# Designing a minibinder against NADH-quinone oxidoreductase subunit C

The binder covers a strand near the target's N-terminus, together with neighbouring loops and the edge of a helix. The strand offers backbone groups for hydrogen bonding and nonpolar side chains for packing. The target is NADH-quinone oxidoreductase subunit C from Synergistota, and the binder has 66 residues.

Target sequence: MYKAMLNFEARPAEELKSFLEEKLGNKIKNIEIRARTAGKEEKVAFHDLWISCSKDALIELVDLLSEFDFPIFHVISGDDVGDCILLNYHFSLFSSAGRGKRLGVVVSVLVPKNELSVPSLYDRIPGIEYSEREMHEMLGVFFESLPDRSLVFLPEDWDEKVHPWRRDESGLSSRHIRELS

Starting binder: RKLQDVEYEEYDEEDNKTSTLILRFDDGVSYSVERKPGTPKFLVEGDKVYLIDKDGNETEAKLYDN

Folding the sequences together gives this model.
């Protein structure tokens, strides 16, 4: 039932971009390829694919990425941007194809505060669990089908209706700031 | 069991290609798998790994405990 494909032959970022545009259409809000360099003595060029998509396309997007290579998950970053929570999922593809062949993939979704849920990626990428739990406890995002939503970083007696990274009524008050510091 | 992470054993001086992969699973188990010529892809299914050649033929890989 569960399967993961590892690909030792890297594919061009442009090919993946075109494939995603074809498959997802208007569910992709923006997609672009960025280049950067890294390395101490020998500079190595890296490419990153930056994708903004609707939250309802997240599972399909990850399944499409998986047709190219099993995505290695790094981290979710999150921010309260007003009417929405912004989530950025950081992956790598082609990690098995060699150091200079790796493609970074960043997936951004906006999760509206009036529908503050998003599908969990746990069933596809189990290493994502603690990042999803972190976004839940800090920002209040509900991850559909995530098996364990318990606190990771906050004290066990924390009021779970208070989400420290929010910038609205669900966030910290002056009394909560003292408890965190 | 589900695949969680993949790591290389880097000992190829040319272009840094790996010759052995370390597969780490969500239950804490890990295995080493050797890459064979002519198999550009691996399929990981549970605790089994299949080498896939360019024609799509699958052969079960030998896994080494870590």
């Amino acid at each position: 039932m569960y399967k993961a494909m590892l690909n030792f032959e890297a594919r061009p970022a442009e090919e993946l971009k075109s494939f995603l545009e074809e498959k997802l259409g208007n569910k992709i809000k923006n997609i672009e390829i960025r280049a950067r360099t890294a390395g101490k003595e020998e500079k190595v060029a890296f490419h990153d694919l930056w994708i903004s998509c609707s939250k309802d396309a997240l599972i399909e997007l990850v399944d499409l990425l998986s047709e190219f290579d099993f995505p290695i998950f790094h981290v979710i970053s999150g921010d309260d941007v007003g009417d929405c929570i912004l989530l950025n999922y950081h992956f790598s593809l082609f990690s098995s194809a060699g150091r200079g062949k790796r493609l970074g993939v960043v997936v951004s979704v906006l999760v509206p505060k009036n529908e503050l849920s998003v599908p969990s990626l746990y069933d596809r990428i189990p290493g994502i669990e603690y990042s999803e739990r972190e976004m839940h406890e800090m920002l209040g995002v509900f991850f559909e089908s995530l098996p364990d939503r318990s606190l990771v970083f906050l004290p066990e007696d924390w009021d779970e209706k208070v989400h420290p990274w929010r910038r609205d009524e669900s966030g910290l008050s002056s009394r909560h700031i003292r408890e965190l510091s | 069991r589900k695949l969680q992470d993949v790591e290389y054993e880097e000992y190829d001086e040319e272009d840094n290609k790996t010759s052995t992969l370390i597969l780490r699973f969500d239950d804490g188990v890990s295995y080493s798998v050797e890459r064979k010529p002519g198999t550009p892809k691996f399929l990981v299914e549970g605790d089994k790994v299949y080498l896939i050649d360019k024609d799509g033929n699958e052969t079960e890989a030998k896994l080494y405990d870590n």

All structures and binding effects here come from computation, not measurement. Each candidate is compared with the baseline, the best design so far, which is initially the starting binder. Replacements always refer to the binder.

## The binder's N-terminus and pairing strand

Binder K2 lies against target Y2 and P126 and forms a salt bridge with D123, while binder A61 has no lasting contact. Is K2I/A61S expected to keep, gain or lose binding?

It is likely to lose a great deal, and no reliable bound arrangement emerges. Isoleucine cannot form the salt bridge, which may explain the loss.

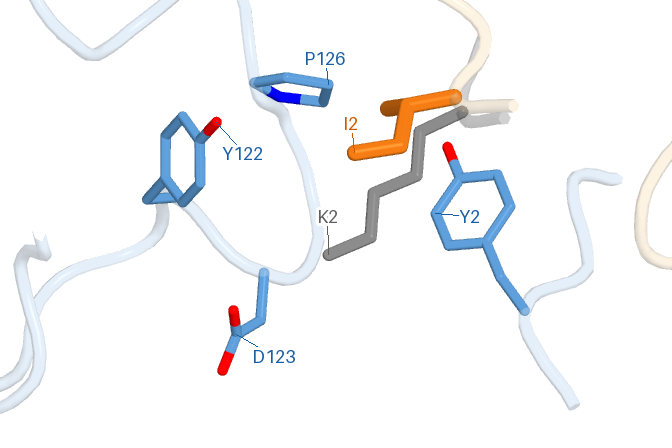
K2I overlaid on the baseline pose, with the old side chain gray, the new one orange and target Y2, D123 and P126 blue. The close-ups each come from a single predicted structure, whose polar contacts are dashed; the text goes by what most predictions agree on, which may be fewer bonds.

K2S/D5Y replaces the same lysine along with binder D5, which grazes target I72. Would this be a stronger or a weaker candidate?

Much weaker, the prediction suggests, and its placement is uncertain. Polar serine also lacks lysine's charge and reach, though D5Y may share the blame.

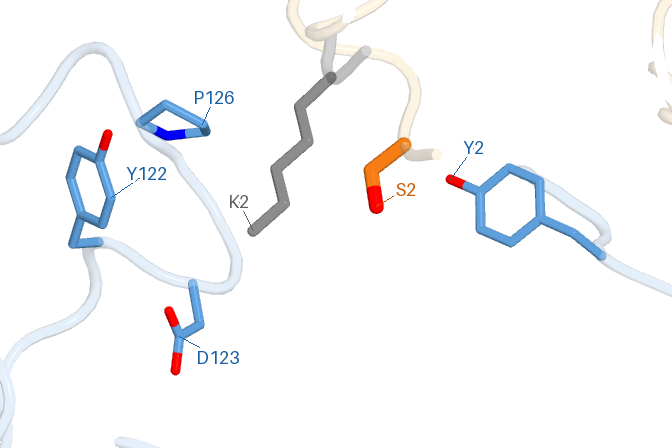
K2S beside target Y2, D123 and P126.

Binder L3 hydrogen-bonds through its backbone to target Y2 and touches A4 and F70. Binder P40 pairs backbones with target F8 and rests on E9. Does L3Y/P40Y make a better or a worse binder?

A far worse one is predicted, with no dependable pose. Either tyrosine could be too bulky for its site.

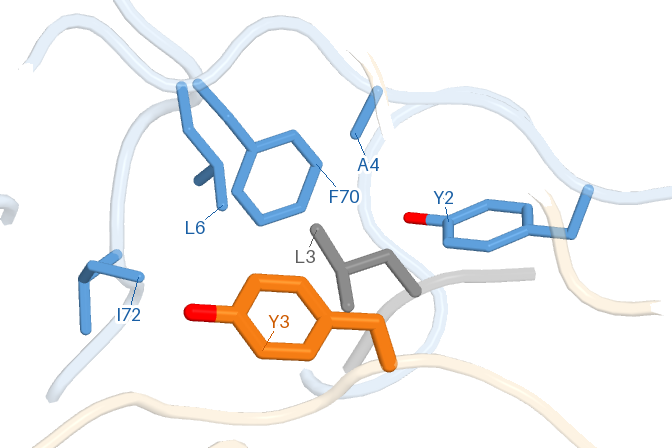
L3Y among target Y2, A4, L6 and F70.

P40Y/E45Y alters both ends of the binder's pairing strand, where P40 meets target F8 and E9, and E45 meets target K3. Which ranks higher, candidate or baseline?

The baseline is predicted to bind much more strongly, and the candidate cannot be placed reliably. Crowding, or losing a negative charge beside target K3, could be responsible.

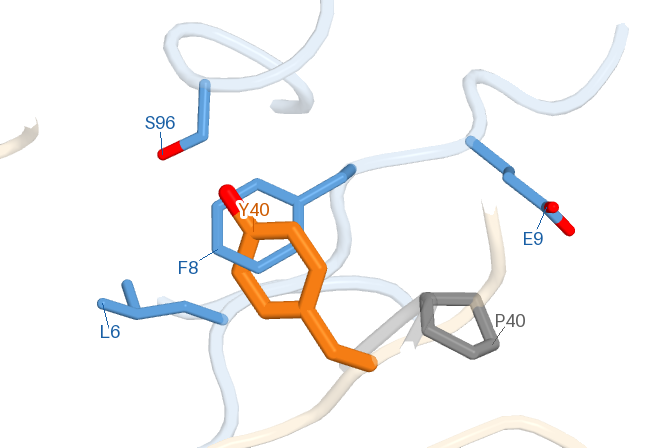
P40Y overlaid on the baseline pose near target F8 and E9.

Binder F42 pairs backbones with target L6 and nestles against L6 and F8, while binder I52 touches target M5. Would switching to F42Q/I52G improve the design?

No, a large setback is predicted, without a clear binding mode. Glutamine is polar and glycine has no side chain, so both probably give up nonpolar packing.

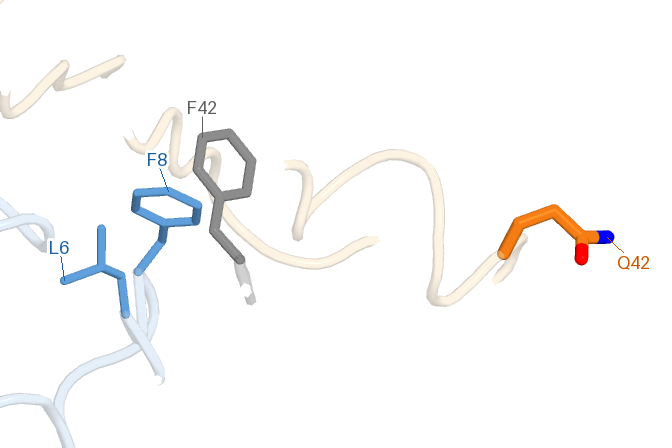
F42Q overlaid on the baseline pose beside target L6 and F8.

L3W/Q4Y changes the binder leucine beside target Y2, A4 and F70, and the glutamine against target G127. Should we expect it to keep, gain or lose binding?

It is likely to lose heavily. Its pose is unresolved, but two large rings may be more than this corner can hold.

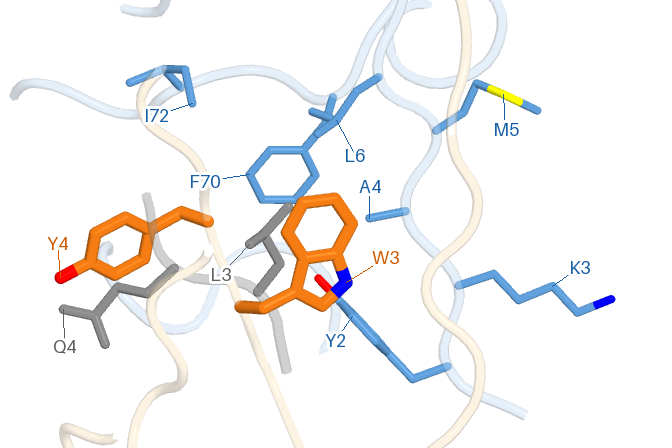
L3W/Q4Y overlaid on the baseline pose near target Y2, A4, F70 and I72.

## The nonpolar patch and the adjoining target loop

L3F/Y8S changes that leucine again, plus binder Y8, which hydrogen-bonds to the backbone of target S95, S96 and A97. Is this candidate stronger or weaker?

Neither; predicted binding seems equivalent, so the baseline stays. Binder F3 touches target Y2, A4, L6 and F70, while binder S8 has no steady partner and K41 leaves target N7. Added packing may offset these losses, or the tyrosine's bonds may matter little.

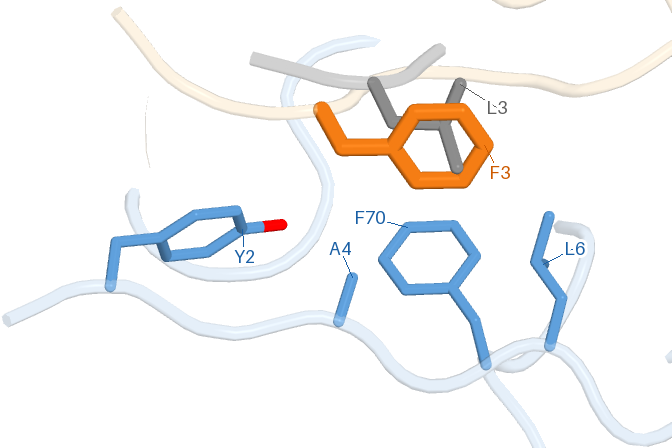
L3F among target Y2, A4, L6 and F70.

Binder L21 and F42 both lean on target F8, and F42 also meets target L6. Does L21R/F42L give a better or a worse binder?

A much worse one, by prediction, with no trustworthy pose. A charge beside the nonpolar patch is a plausible cause, although this pair cannot separate the replacements.

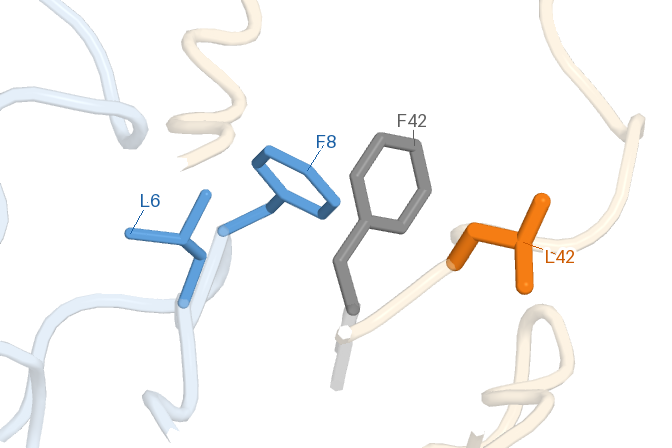
F42L overlaid on the baseline pose beside target L6 and F8.

L3I/E45A reshapes the side chain against target A4 and F70 and trims the one against target K3. How does it rank against the baseline?

The baseline is far ahead in predicted binding, and the candidate's position is unclear. Isoleucine's branch near the backbone may fit poorly, and alanine offers no charge to attract target K3.

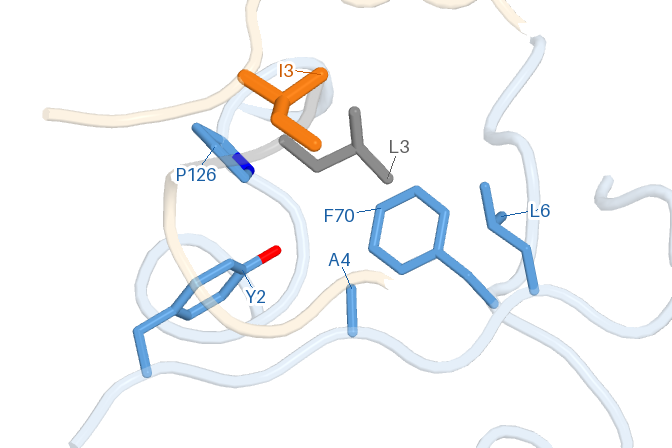
L3I overlaid on the baseline pose near target Y2, A4 and F70.

Y8T/P40Y alters the binder's contacts with target S95 to A97 and with target F8 and E9. Would adopting it be an improvement?

No, it is a severe computed setback, with no settled pose. Every candidate containing P40Y has fared badly, which casts suspicion on that replacement without isolating it.

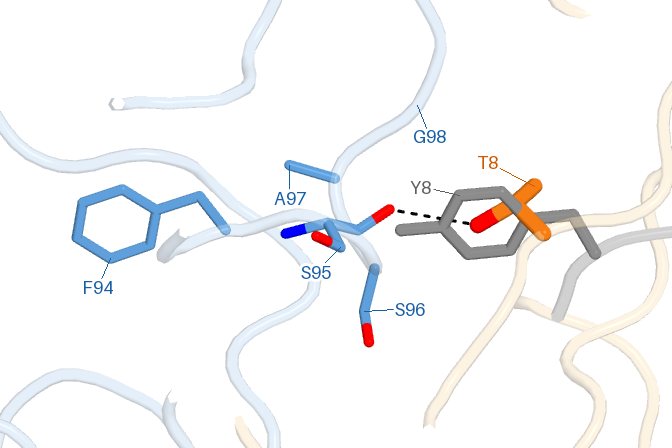
Y8T beside target S95, S96 and A97.

Binder N16 brushes target G98, and binder K41 lies across target M5 and N7. Is N16M/K41G expected to keep, gain or lose binding?

It is likely to lose much of it, and no convincing complex forms. Glycine removes side-chain packing and may loosen the pairing strand.

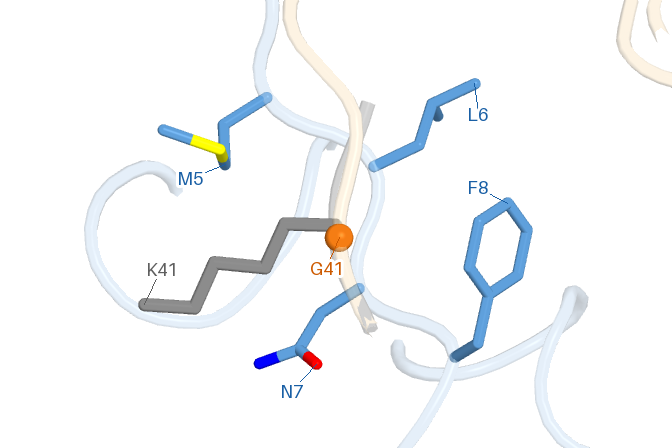
K41G overlaid on the baseline pose near target M5 and N7.

Y8P/F42L replaces the tyrosine bonded to target S95 to A97 and the phenylalanine against target L6 and F8. Would it be stronger or weaker?

Much stronger, according to the prediction, and it becomes the baseline. Binder L42 keeps the backbone bond and both packing partners. Binder P8 only skims the loop, but Y11 now bonds to the backbone of target S95 and touches S96, while binder E13 bonds to the backbone of target R99.

A rearranged grip on the loop may contribute, though neither replacement earns the credit alone. Since leucine is acceptable at position 42 here, L21R looks the likelier cause of the earlier loss.

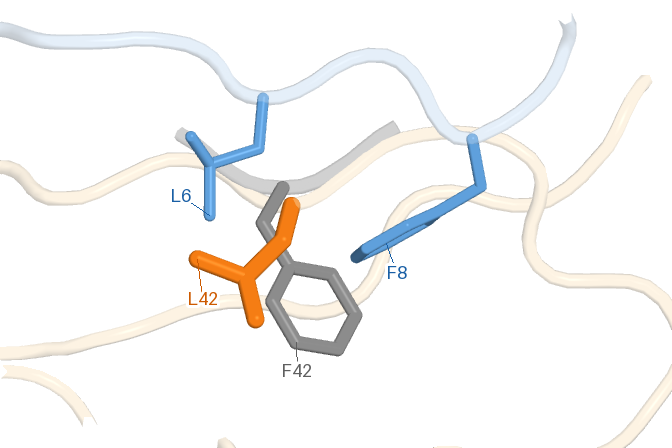
F42L against target L6 and F8.

## Along the target's strand

Binder L23 lightly touches target L6, and binder V44 pairs backbones with target A4. Does L23Y/V44I make the new baseline better or worse?

Far worse, as modelled. Binder I44 keeps its bond and reaches target L6, but binder Y23 finds no stable contact. Binder K2 loses its bond to the backbone of target D123, and binder L3 and V6 leave target A4 and I72, respectively. The added bulk may displace the binder's N-terminal segment.

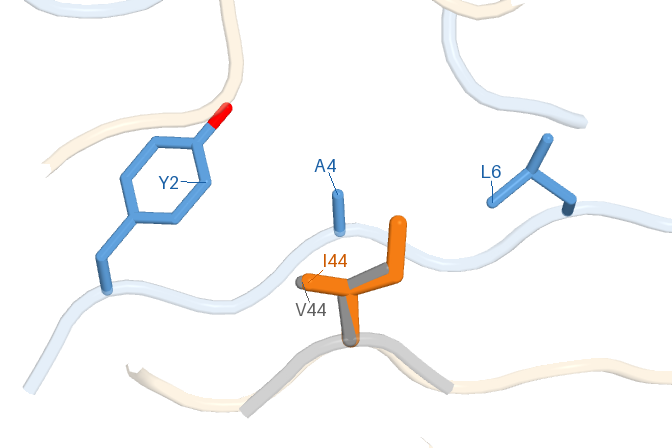
V44I near target Y2, A4 and L6.

D5Y/L23M changes two marginal contacts, with target I72 and L6 respectively. Which binds more strongly, this candidate or the baseline?

The baseline, by a wide predicted margin. Binder Y5 has no steady contact and M23 remains marginal. Binder V44 gains target Y2, but binder Y11 lets go of target S95, S96 and G98. That loss may matter, though the contacts do not show how the replacements cause it.

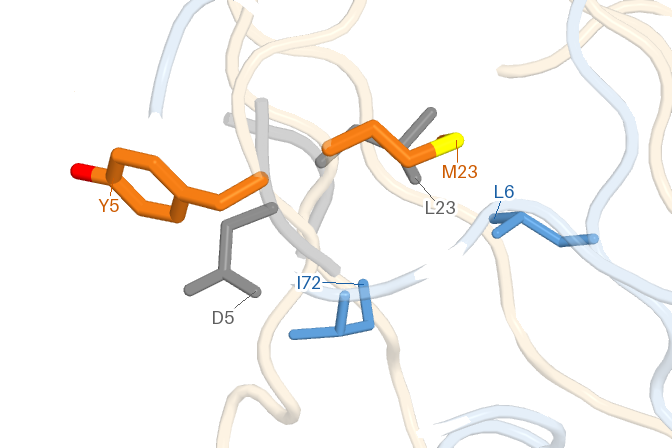
D5Y/L23M with target L6 and I72.

P40T/V44I changes the binder residues that pair backbones with target F8 and A4. Would swapping the baseline for it improve binding?

Yes, an improvement is predicted, and both replacements carry forward. Binder T40 keeps proline's contacts, while I44 retains its bond and adds packing against target Y2 and A4. Binder N16 now hydrogen-bonds to and rests on target R99, as binder Y11 releases target S95 and S96 and binder E13 loses its bond to R99.

Threonine and isoleucine both favor strands, which may steady the pairing. V44I also appeared in the unfavorable L23Y/V44I, so L23Y becomes the main suspect there.

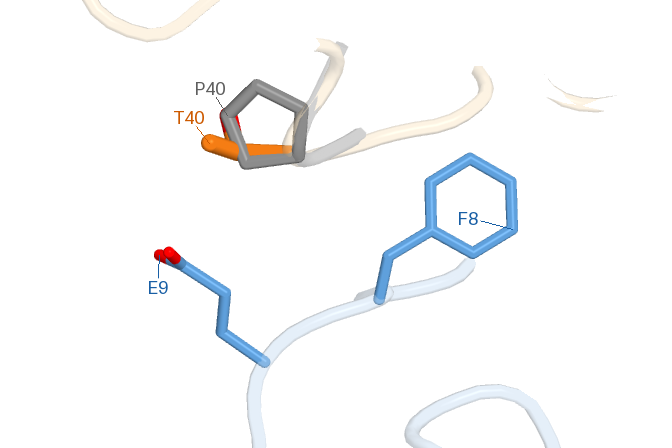
P40T beside target F8 and E9.

## Around the rim of the interface

Binder R1 grazes target Y2, and binder K17 skims target E9, A97 and G98. Is R1Q/K17T expected to keep, gain or lose binding?

It is likely to keep it, and the baseline stays. Both new residues make only glancing contact, which suggests that these charges contribute little.

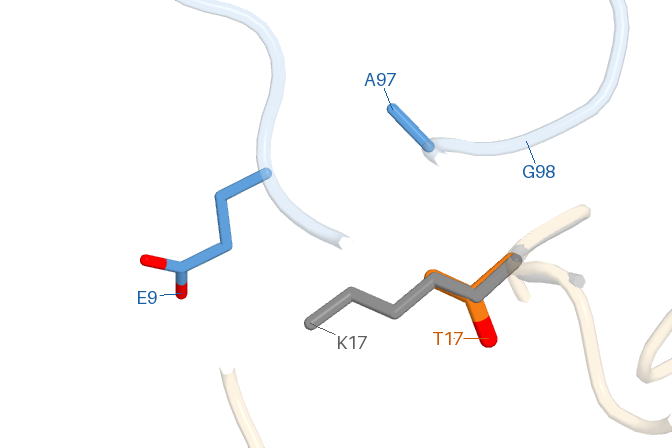
K17T near target E9, A97 and G98.

Binder R35 rests on target F8, and binder K41 on target M5. Would R35A/K41W be a stronger or a weaker candidate?

Weaker, the prediction indicates. Binder A35 still touches target F8, and binder W41 spreads over target M5, L6 and N7. However, binder N16 bonds differently to target R99, losing the backbone pairing, and binder L51 leaves target F8. These shifts may outweigh the new packing.

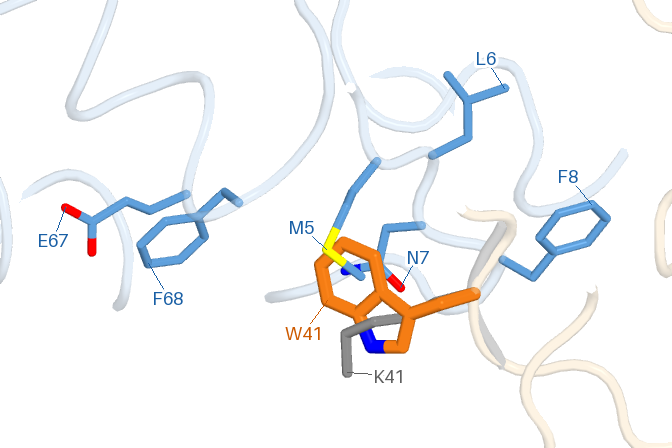
K41W beside target M5, L6, N7 and F8.

L3F/L21M replaces the binder leucine against target Y2 and F70 and the one against target F8. Where does it rank beside the baseline?

The baseline is predicted to bind more strongly. Binder F3 adds target A4 and L6, and binder M21 retains target F8. Yet binder V6 leaves target I72, and binder Y11 leaves target G98 and R99. L3F was tolerated earlier, so methionine or the changed background may account for the loss.

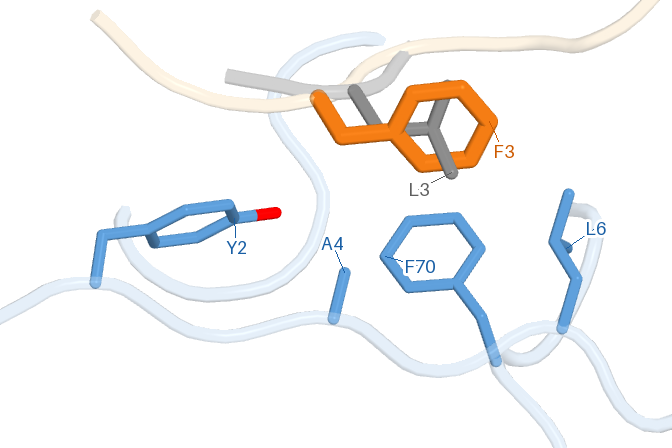
L3F against target Y2, A4, L6 and F70.

## The interface as a whole

The best design is Y8P/P40T/F42L/V44I, predicted to bind far better than the start and with a confidently modelled interface.

Its sequence: RKLQDVEPEEYDEEDNKTSTLILRFDDGVSYSVERKPGTTKLLIEGDKVYLIDKDGNETEAKLYDN

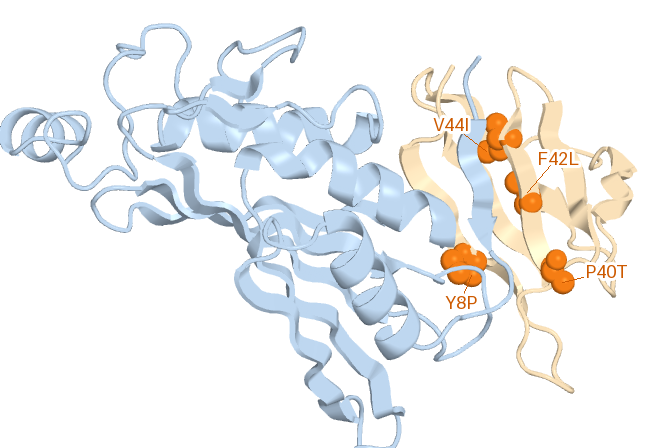
The final complex, with the target pale blue, the binder pale orange and side chains that differ from the start as orange spheres.

The predictions favor a binder that pairs with the target's strand, joining binder positions 40, 42, 44 and 46 to the backbones of target F8, L6, A4 and Y2. Moderate side chains suit this stretch: threonine at 40, leucine at 42 and isoleucine at 44. Nonpolar binder L3, V6, L21 and L51 cover the patch formed by target Y2, L6, F8, F70 and I72.

Around that core, they favor a positive residue at binder position 2 for target D123, a negative one at 45 for target K3, and lysine at 41 against target M5. Polar binder N16 and T18 hydrogen-bond to the target loop from S96 to R99, with binder Y11 packed alongside.

Because the replacements came in pairs, the warnings are tentative. The predictions argue against removing either salt bridge, placing polar or charged groups at binder positions 21 or 42, putting glycine in the contacting strands, or adding tyrosine or tryptophan at 3, 23, 40 or 41. Extra packing at one position is best judged by what the rest of the interface keeps.